# Fitting a nanobody to a helix and sheet on ribosomal protein S6

How does a protein grip a surface where hydrocarbon and charge lie side by side? On ribosomal protein S6 from Saccharomycetales, the site pairs a helix with neighbouring strands and scatters isoleucine, leucine and valine among lysine, arginine and aspartate. Covering nonpolar groups releases ordered water, but covering a charge without giving it a partner costs energy.

Target sequence: MLYEIVGIARAVGKETATKETIEVLKTIGKQIIDNRGVVRDIKSWGIRPLPKIMKKHGDSYLYGSFFYLKFDASPGVQSEISRILRVDRRMIRSTVVKLGGESLKNTM

Starting nanobody: QVQLQESGGGLVQAGGSLRLSCAASGRTSSVNAMGWFRQAPGKEREFVAAIRRSDGSTNYADSVKGRFTISRDNAKNTVYLQMNSLKPEDTAVYYCAAGFIFAGEPIPLYWGQGTQVTVSS

Folding the sequences together gives this model.
Amino acid sequence: MLYEIVGIARAVGKETATKETIEVLKTIGKQIIDNRGVVRDIKSWGIRPLPKIMKKHGDSYLYGSFFYLKFDASPGVQSEISRILRVDRRMIRSTVVKLGGESLKNTM
Amino acid sequence: QVQLQESGGGLVQAGGSLRLSCAASGRTSSVNAMGWFRQAPGKEREFVAAIRRSDGSTNYADSVKGRFTISRDNAKNTVYLQMNSLKPEDTAVYYCAAGFIFAGEPIPLYWGQGTQVTVSS
């Protein structure tokens, strides 16, 4: 099945703001590929101000590193990806959409 | 799973040229970028160049721009690094990597075993 994720990772440091985002993407990208999935597209939408202060994992954030991921996977693999993103302390928010259908859920 | 095999390393005089090759096998369609990193003794592995499978677009480290060229033979699942105007500072073990590119930065998921490049003055 084909899914899209829009994620917001915390932006740590000005010159290296995407480093943690890359580590998150490495983790979930390898999870997808090792479980017979396919990563279709990965895009950065940049470091952006959040529409309001967002609190997550005991910290407050004014900015986030926005990323987009399009992938094919089983529903079980998608559920595990959503769980990984929900518990990862580097993640502020993530949203998963099943393409050709309804949103599966907002994981934050 | 993607397996990567480098070749083409060796000893060359400063100002010379080498061409590295990296053959990919396995689930090669599961990644959308391949590229090269290098690691000099006592230093961390650093990015050199990458190429996307989808559109052939390339990214280079500033230290190699204008001297190195990455290219791809999609029919052979092979990526090449043409290294011209070599300097002693280019001496390193060169690793092929496969994965993705994000914000101009590589996301390397799979690695080869490396090939030594030595540039003598």

Numbering is sequential along each chain and follows no antibody convention. The nanobody initially meets the target through its CDR1 and CDR3 loops. All structures and outcomes here come from evaluating computer models, with nothing measured at the bench. Each mutant is built from, and compared with, the reference: the best design so far.

## 1. E105R

The binder's Glu105, in CDR3, rests against Ile22 of the target helix. Reversing its charge is predicted to be very harmful. The mutant has no reliable placement on the target. Arginine may be unwelcome near the target's Lys19, though that is only an inference.

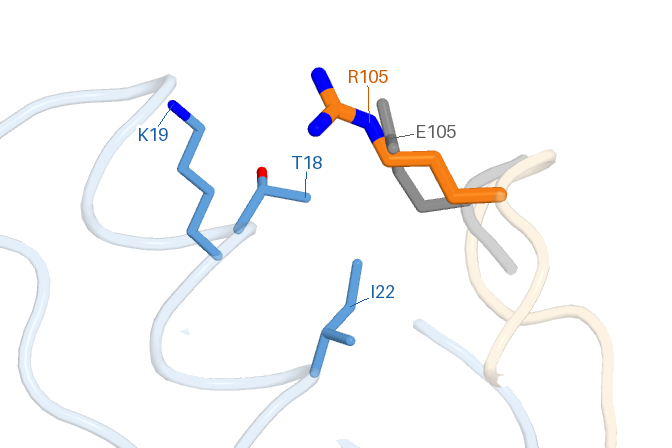
E105R near target Thr18, Lys19 and Ile22, with the old side chain gray, the new one orange and target residues blue. These views use one predicted model apiece and draw its polar contacts as dashes; a bond that most other predictions lack is treated as absent in the text.

## 2. S30R

In CDR1, Ser30 touches the target's Ile33. Arginine here is predicted to be strongly harmful, and the binding geometry becomes uncertain. A long, positive side chain may be hard to accommodate so close to the target's Arg36.

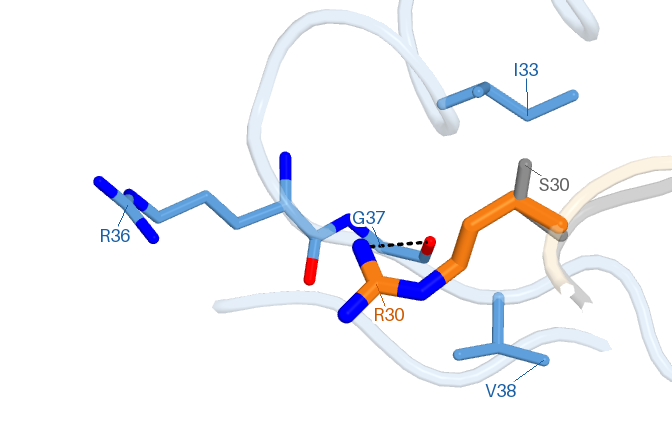
S30R with target Ile33, Arg36, Gly37 and Val38.

## 3. F100G

The ring of CDR3's Phe100 lies against target Ile33, Val39 and Ile42, bridging helix and sheet. Removing it is predicted to be harmful. No dependable complex emerges, plausibly because glycine leaves this nonpolar patch uncovered and loosens the loop.

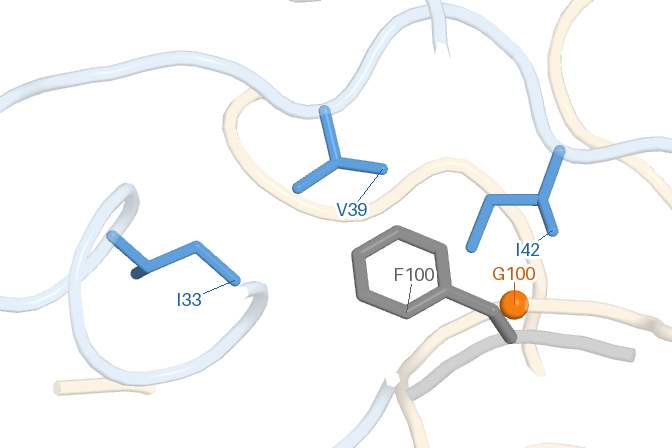
F100G with target Ile33, Val39 and Ile42.

## 4. A103H

Ala103 of CDR3 only grazes Ser44 on a target strand. The prediction for histidine is severe harm. The model cannot settle on a binding position, which suggests little room for a ring despite the faint original contact.

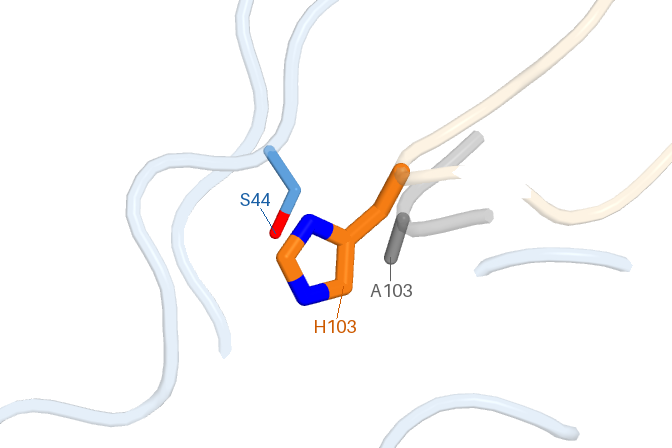
A103H beside target Ser44.

## 5. S30Y

Tyrosine now replaces the binder's Ser30, next to target Ile33. This mutation is predicted to be harmful, leaving the docking unresolved. Since a neutral ring and a charged chain both lose to serine, bulk is the likelier shared problem.

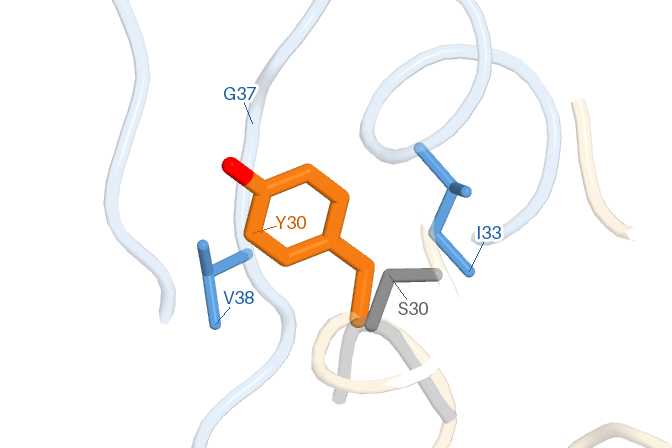
S30Y with target Ile33, Gly37 and Val38.

## 6. I107L

Ile107 in CDR3 meets Ile22, Leu25 and Lys26 along the target helix. Its isomer leucine is predicted to be helpful, and this mutant becomes the reference. Leu107 keeps Leu25 and Lys26 but lets go of Ile22 in this model, while the binder's Phe102 loses target Ile42. The contacts therefore do not explain the gain; moving the branch point away from the backbone may ease the fit.

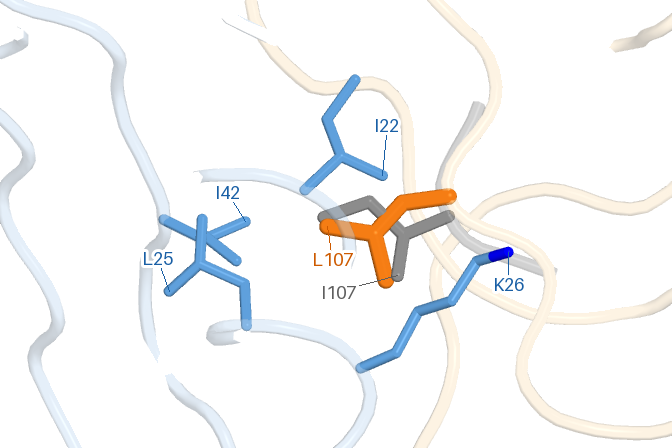
I107L with target Ile22, Leu25, Lys26 and Ile42.

## 7. E105R

With Leu107 in place, the binder's Glu105, still against target Ile22, again becomes arginine. The mutation is predicted to be very harmful here too, and no trustworthy complex forms. The preference for glutamate survives the nearby change, although no salt bridge is seen to account for it.

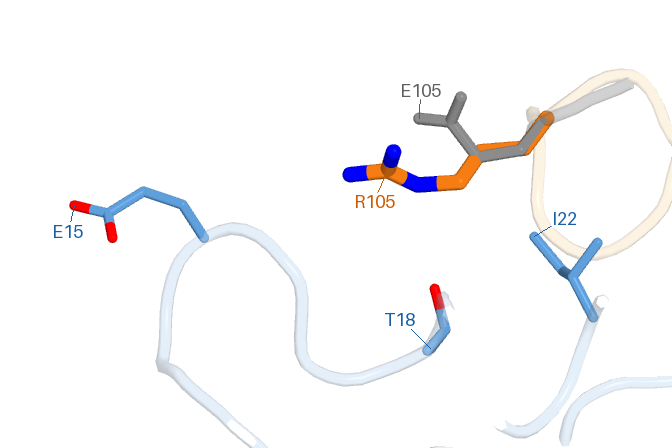
E105R laid onto the earlier design's pose, with target Glu15, Thr18 and Ile22.

## 8. P106K

CDR3's Pro106 brushes the target's Ile22. Lysine in its place is predicted to be highly harmful. It makes the same faint contact, but the binder's Phe102 slips off target Thr21, Ile22 and Phe67 and regains Ile42. Proline restricts the backbone, so its job may be to hold the loop in a shape that positions Phe102.

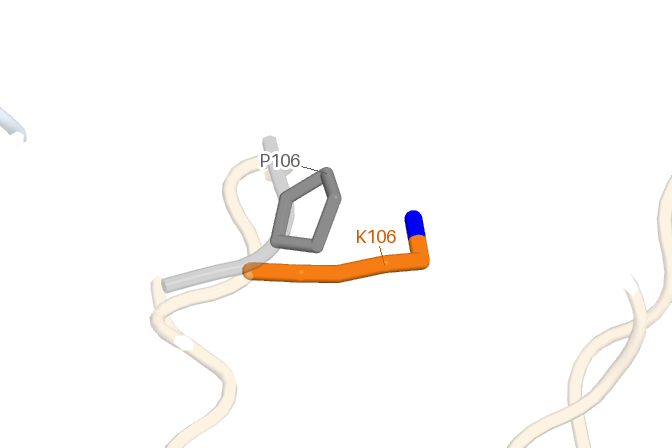
P106K, with no target residue close enough to be drawn.

## 9. P108Y

Pro108, also in CDR3, sits against target Lys26. Substituting tyrosine is predicted to do great harm, and the nanobody's placement becomes doubtful. Lost backbone restraint or added bulk could be responsible; this mutant cannot separate them.

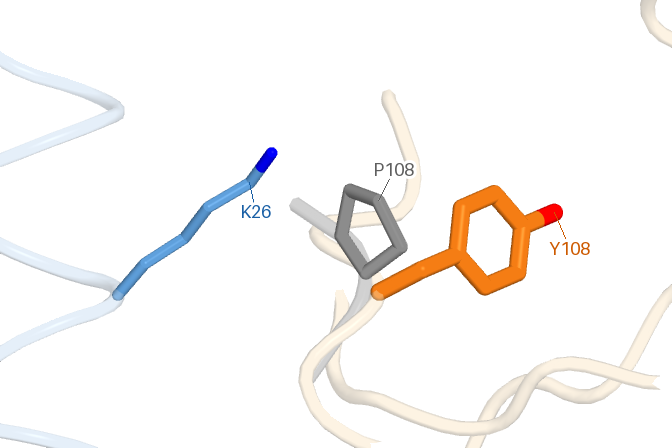
P108Y beside target Lys26.

## 10. F100M

Methionine replaces the binder's Phe100, whose ring covers the target patch around Val39 and Ile42. The change is predicted to be very harmful, with no credible bound arrangement. Methionine is nonpolar but flexible, so hydrophobicity alone seems insufficient here.

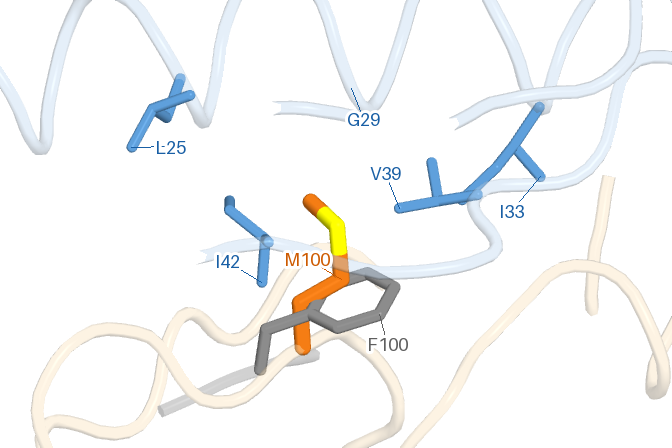
F100M with target Leu25, Gly29, Ile33, Val39 and Ile42.

## 11. L109K

Leu109 in CDR3 leans on the target's Lys26. A lysine here is predicted to be severely harmful. The model finds no convincing fit, perhaps because a positive charge now faces target Lys26 and Lys30. Leucine can touch a lysine's hydrocarbon stem without repelling its tip.

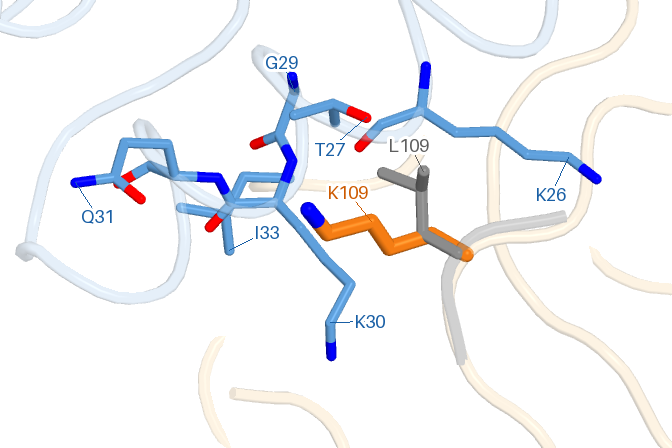
L109K laid onto the earlier design's pose, with target residues including Lys26, Gly29, Lys30 and Ile33.

## 12. L107G

The binder's Leu107 contacts target Leu25 and Lys26. Cutting it back to glycine is predicted to be very harmful, and the interface is no longer well defined. The mutation probably both uncovers the helix face and makes CDR3 too flexible.

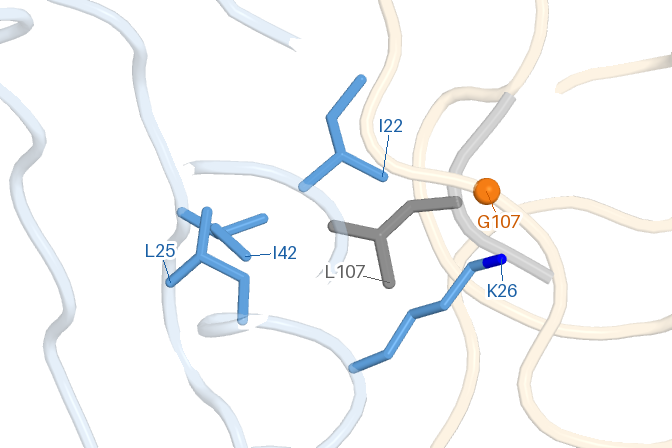
L107G laid onto the earlier design's pose, with target Ile22, Leu25, Lys26 and Ile42.

## 13. S29F

Ser29 in CDR1 has no consistent contact with the target. Phenylalanine is predicted to be helpful, so the new reference carries S29F/I107L. The ring reaches target Val38. The binder's Arg27 also gains a hydrogen bond to the backbone of target Arg36, and its Phe102 reaches target Thr18. Covering an extra nonpolar side chain may seat the whole nanobody better.

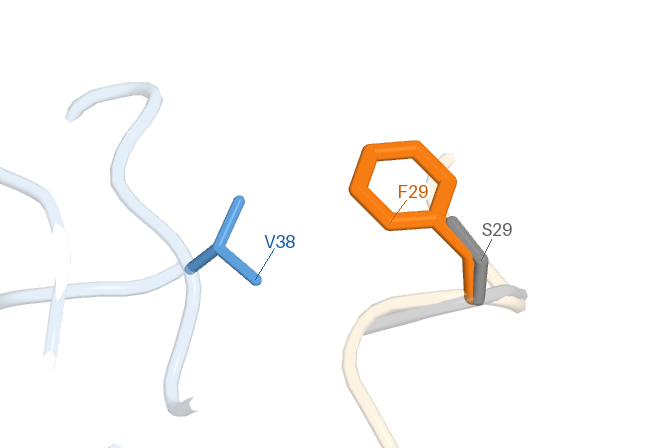
S29F beside target Val38.

## 14. F102L

CDR3's Phe102 spans target Thr18, Thr21, Ile22 and Leu25 on the helix and Lys43, Ser44 and Phe67 on the sheet. Leucine is predicted to be strongly harmful. It touches only target Ile42, Lys43 and Ser44, apparently too small to reach across to the helix. The binder's Pro108 and Leu109 also lose target Lys26 and Lys30, respectively, while its Gln1 picks up target Asp34.

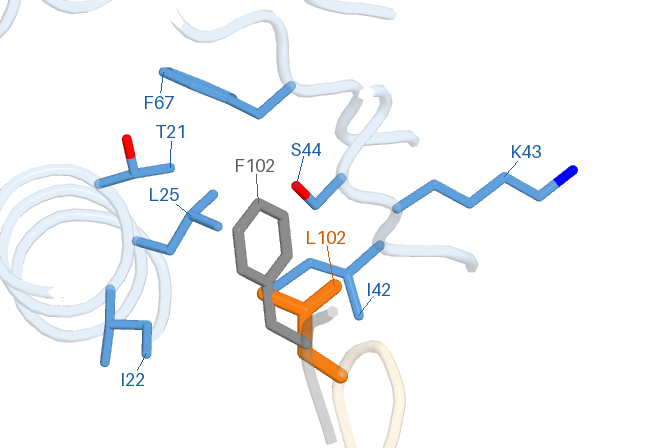
F102L with target Thr21, Ile22, Leu25, Ile42, Lys43, Ser44 and Phe67.

## 15. F100T

In this reference, the binder's Phe100 contacts target Val39 and Ile42. Great harm is predicted for threonine, and the binding mode is left uncertain. A short, partly polar side chain is probably a poor cover for these hydrocarbon groups.

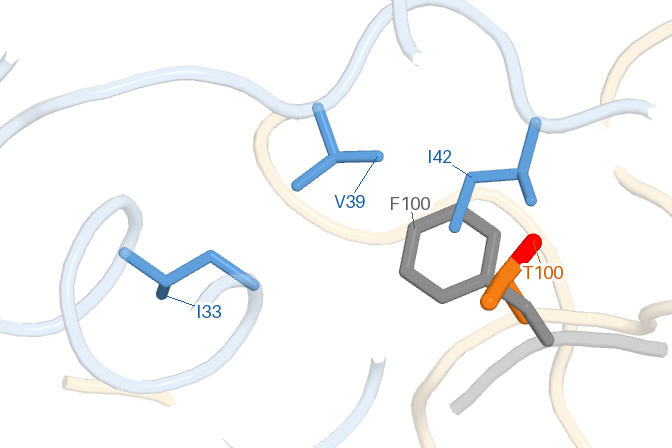
F100T with target Ile33, Val39 and Ile42.

## 16. F100L

Leucine next takes the place of the binder's Phe100 over target Val39 and Ile42. It is predicted to be harmful, and it keeps only Val39. The binder's Phe29, Phe102 and Leu109 lose target Val38, Thr18 and Lys30, respectively, although Phe102 picks up Ile42 and the binder's Tyr110 picks up Lys30.

Every replacement at this position loses, suggesting that the broad, rigid ring matters. Size alone does not explain why glycine and leucine do less harm than methionine and threonine, and the references differ among these comparisons.

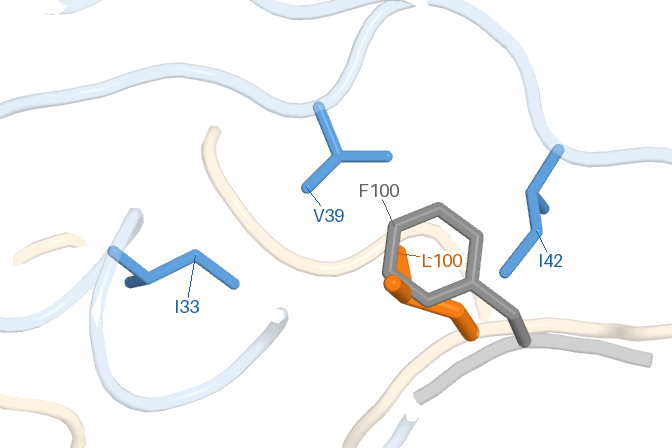
F100L with target Ile33, Val39 and Ile42.

## 17. L107I

The binder's Leu107, now touching target Ile22, Leu25 and Lys26, reverts to isoleucine while Phe29 stays. The reversal is predicted to be very harmful. Isoleucine touches the same residues, so the contacts offer no explanation. Leucine wins with or without Phe29, which points to a preference in side-chain shape.

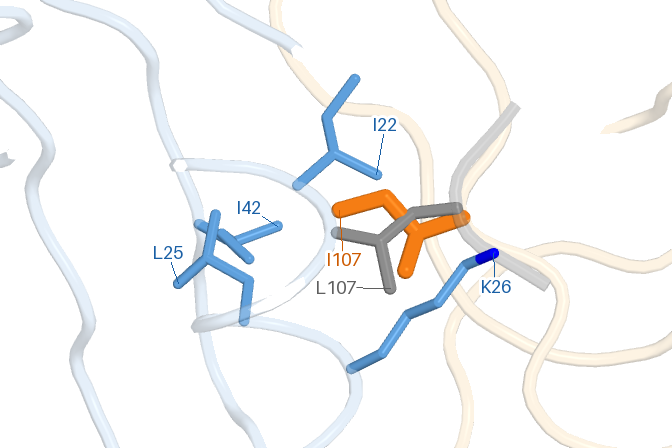
L107I with target Ile22, Leu25, Lys26 and Ile42.

## 18. R27E

Arg27 in CDR1 hydrogen-bonds to the backbone of target Ile33, Arg36 and Gly37, and lies against Arg36. Glutamate is predicted to be harmful. It merely skims target Val38, and the binder's Phe29, Ser30 and Leu109 lose target Val38, Ile33 and Lys26, respectively. The binder's Gln1 takes over backbone bonds to Ile33 and Gly37, and its Phe100 reaches target Asp41, without making up the loss. Arginine probably suits the exposed carbonyls at the end of the helix, to which glutamate cannot donate hydrogen bonds.

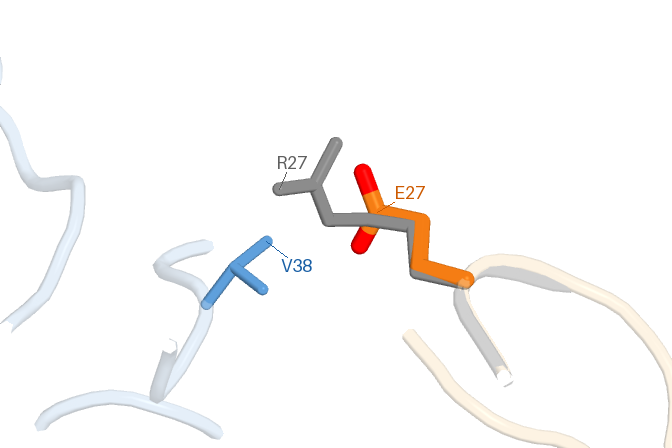
R27E near target Val38, with the old binder laid onto the new pose.

## 19. A103V

The binder's Ala103 lightly touches target Thr18 and Ser44. Valine is predicted to be highly harmful and yields no reliable docking. As with histidine, anything larger than a methyl group may crowd the target or distort the loop.

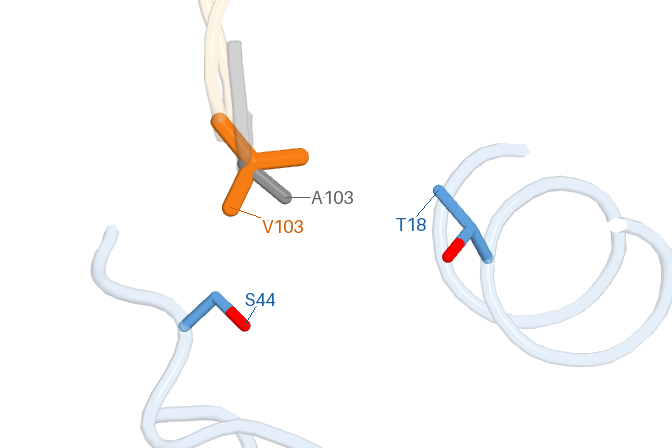
A103V with target Thr18 and Ser44.

## What this target wants from a binder

The best design is S29F/I107L. It is predicted to be far better than the starting nanobody, and its modelled interface is moderately confident.

Final sequence: QVQLQESGGGLVQAGGSLRLSCAASGRTFSVNAMGWFRQAPGKEREFVAAIRRSDGSTNYADSVKGRFTISRDNAKNTVYLQMNSLKPEDTAVYYCAAGFIFAGEPLPLYWGQGTQVTVSS

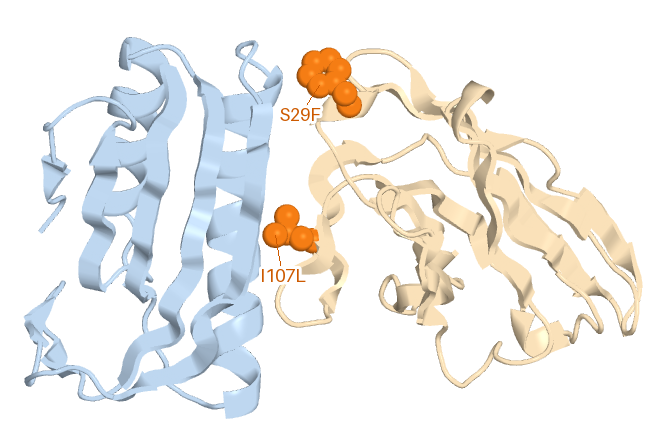
The whole final complex, with the target pale blue, the binder pale orange and the side chains of S29F/I107L as orange spheres.

The predictions favor a largely nonpolar CDR3 laid across helix and sheet. The binder's Phe100 covers target Val39 and Ile42, and its Phe102 reaches from the helix to target Ser44 and Phe67; both positions appear to need their rings. Leucine is favored at binder position 107, against target Ile22, Leu25 and Lys26, and at 109, against the target's lysines.

In CDR1, the predictions favor Phe29 over target Val38 and Arg27 as a hydrogen-bond donor to the backbone at the helix end. The binder's Tyr110 touches target Ile33 and hydrogen-bonds to Asp34, but its importance is untested.

The models also favor keeping the binder's Ser30 and Ala103 small and retaining its Pro106, Pro108 and Glu105. They disfavor every new positive charge tried, at binder positions 30, 105, 106 and 109. Even a residue with little direct contact can be costly to replace, probably because it helps position the side chains that carry the interface.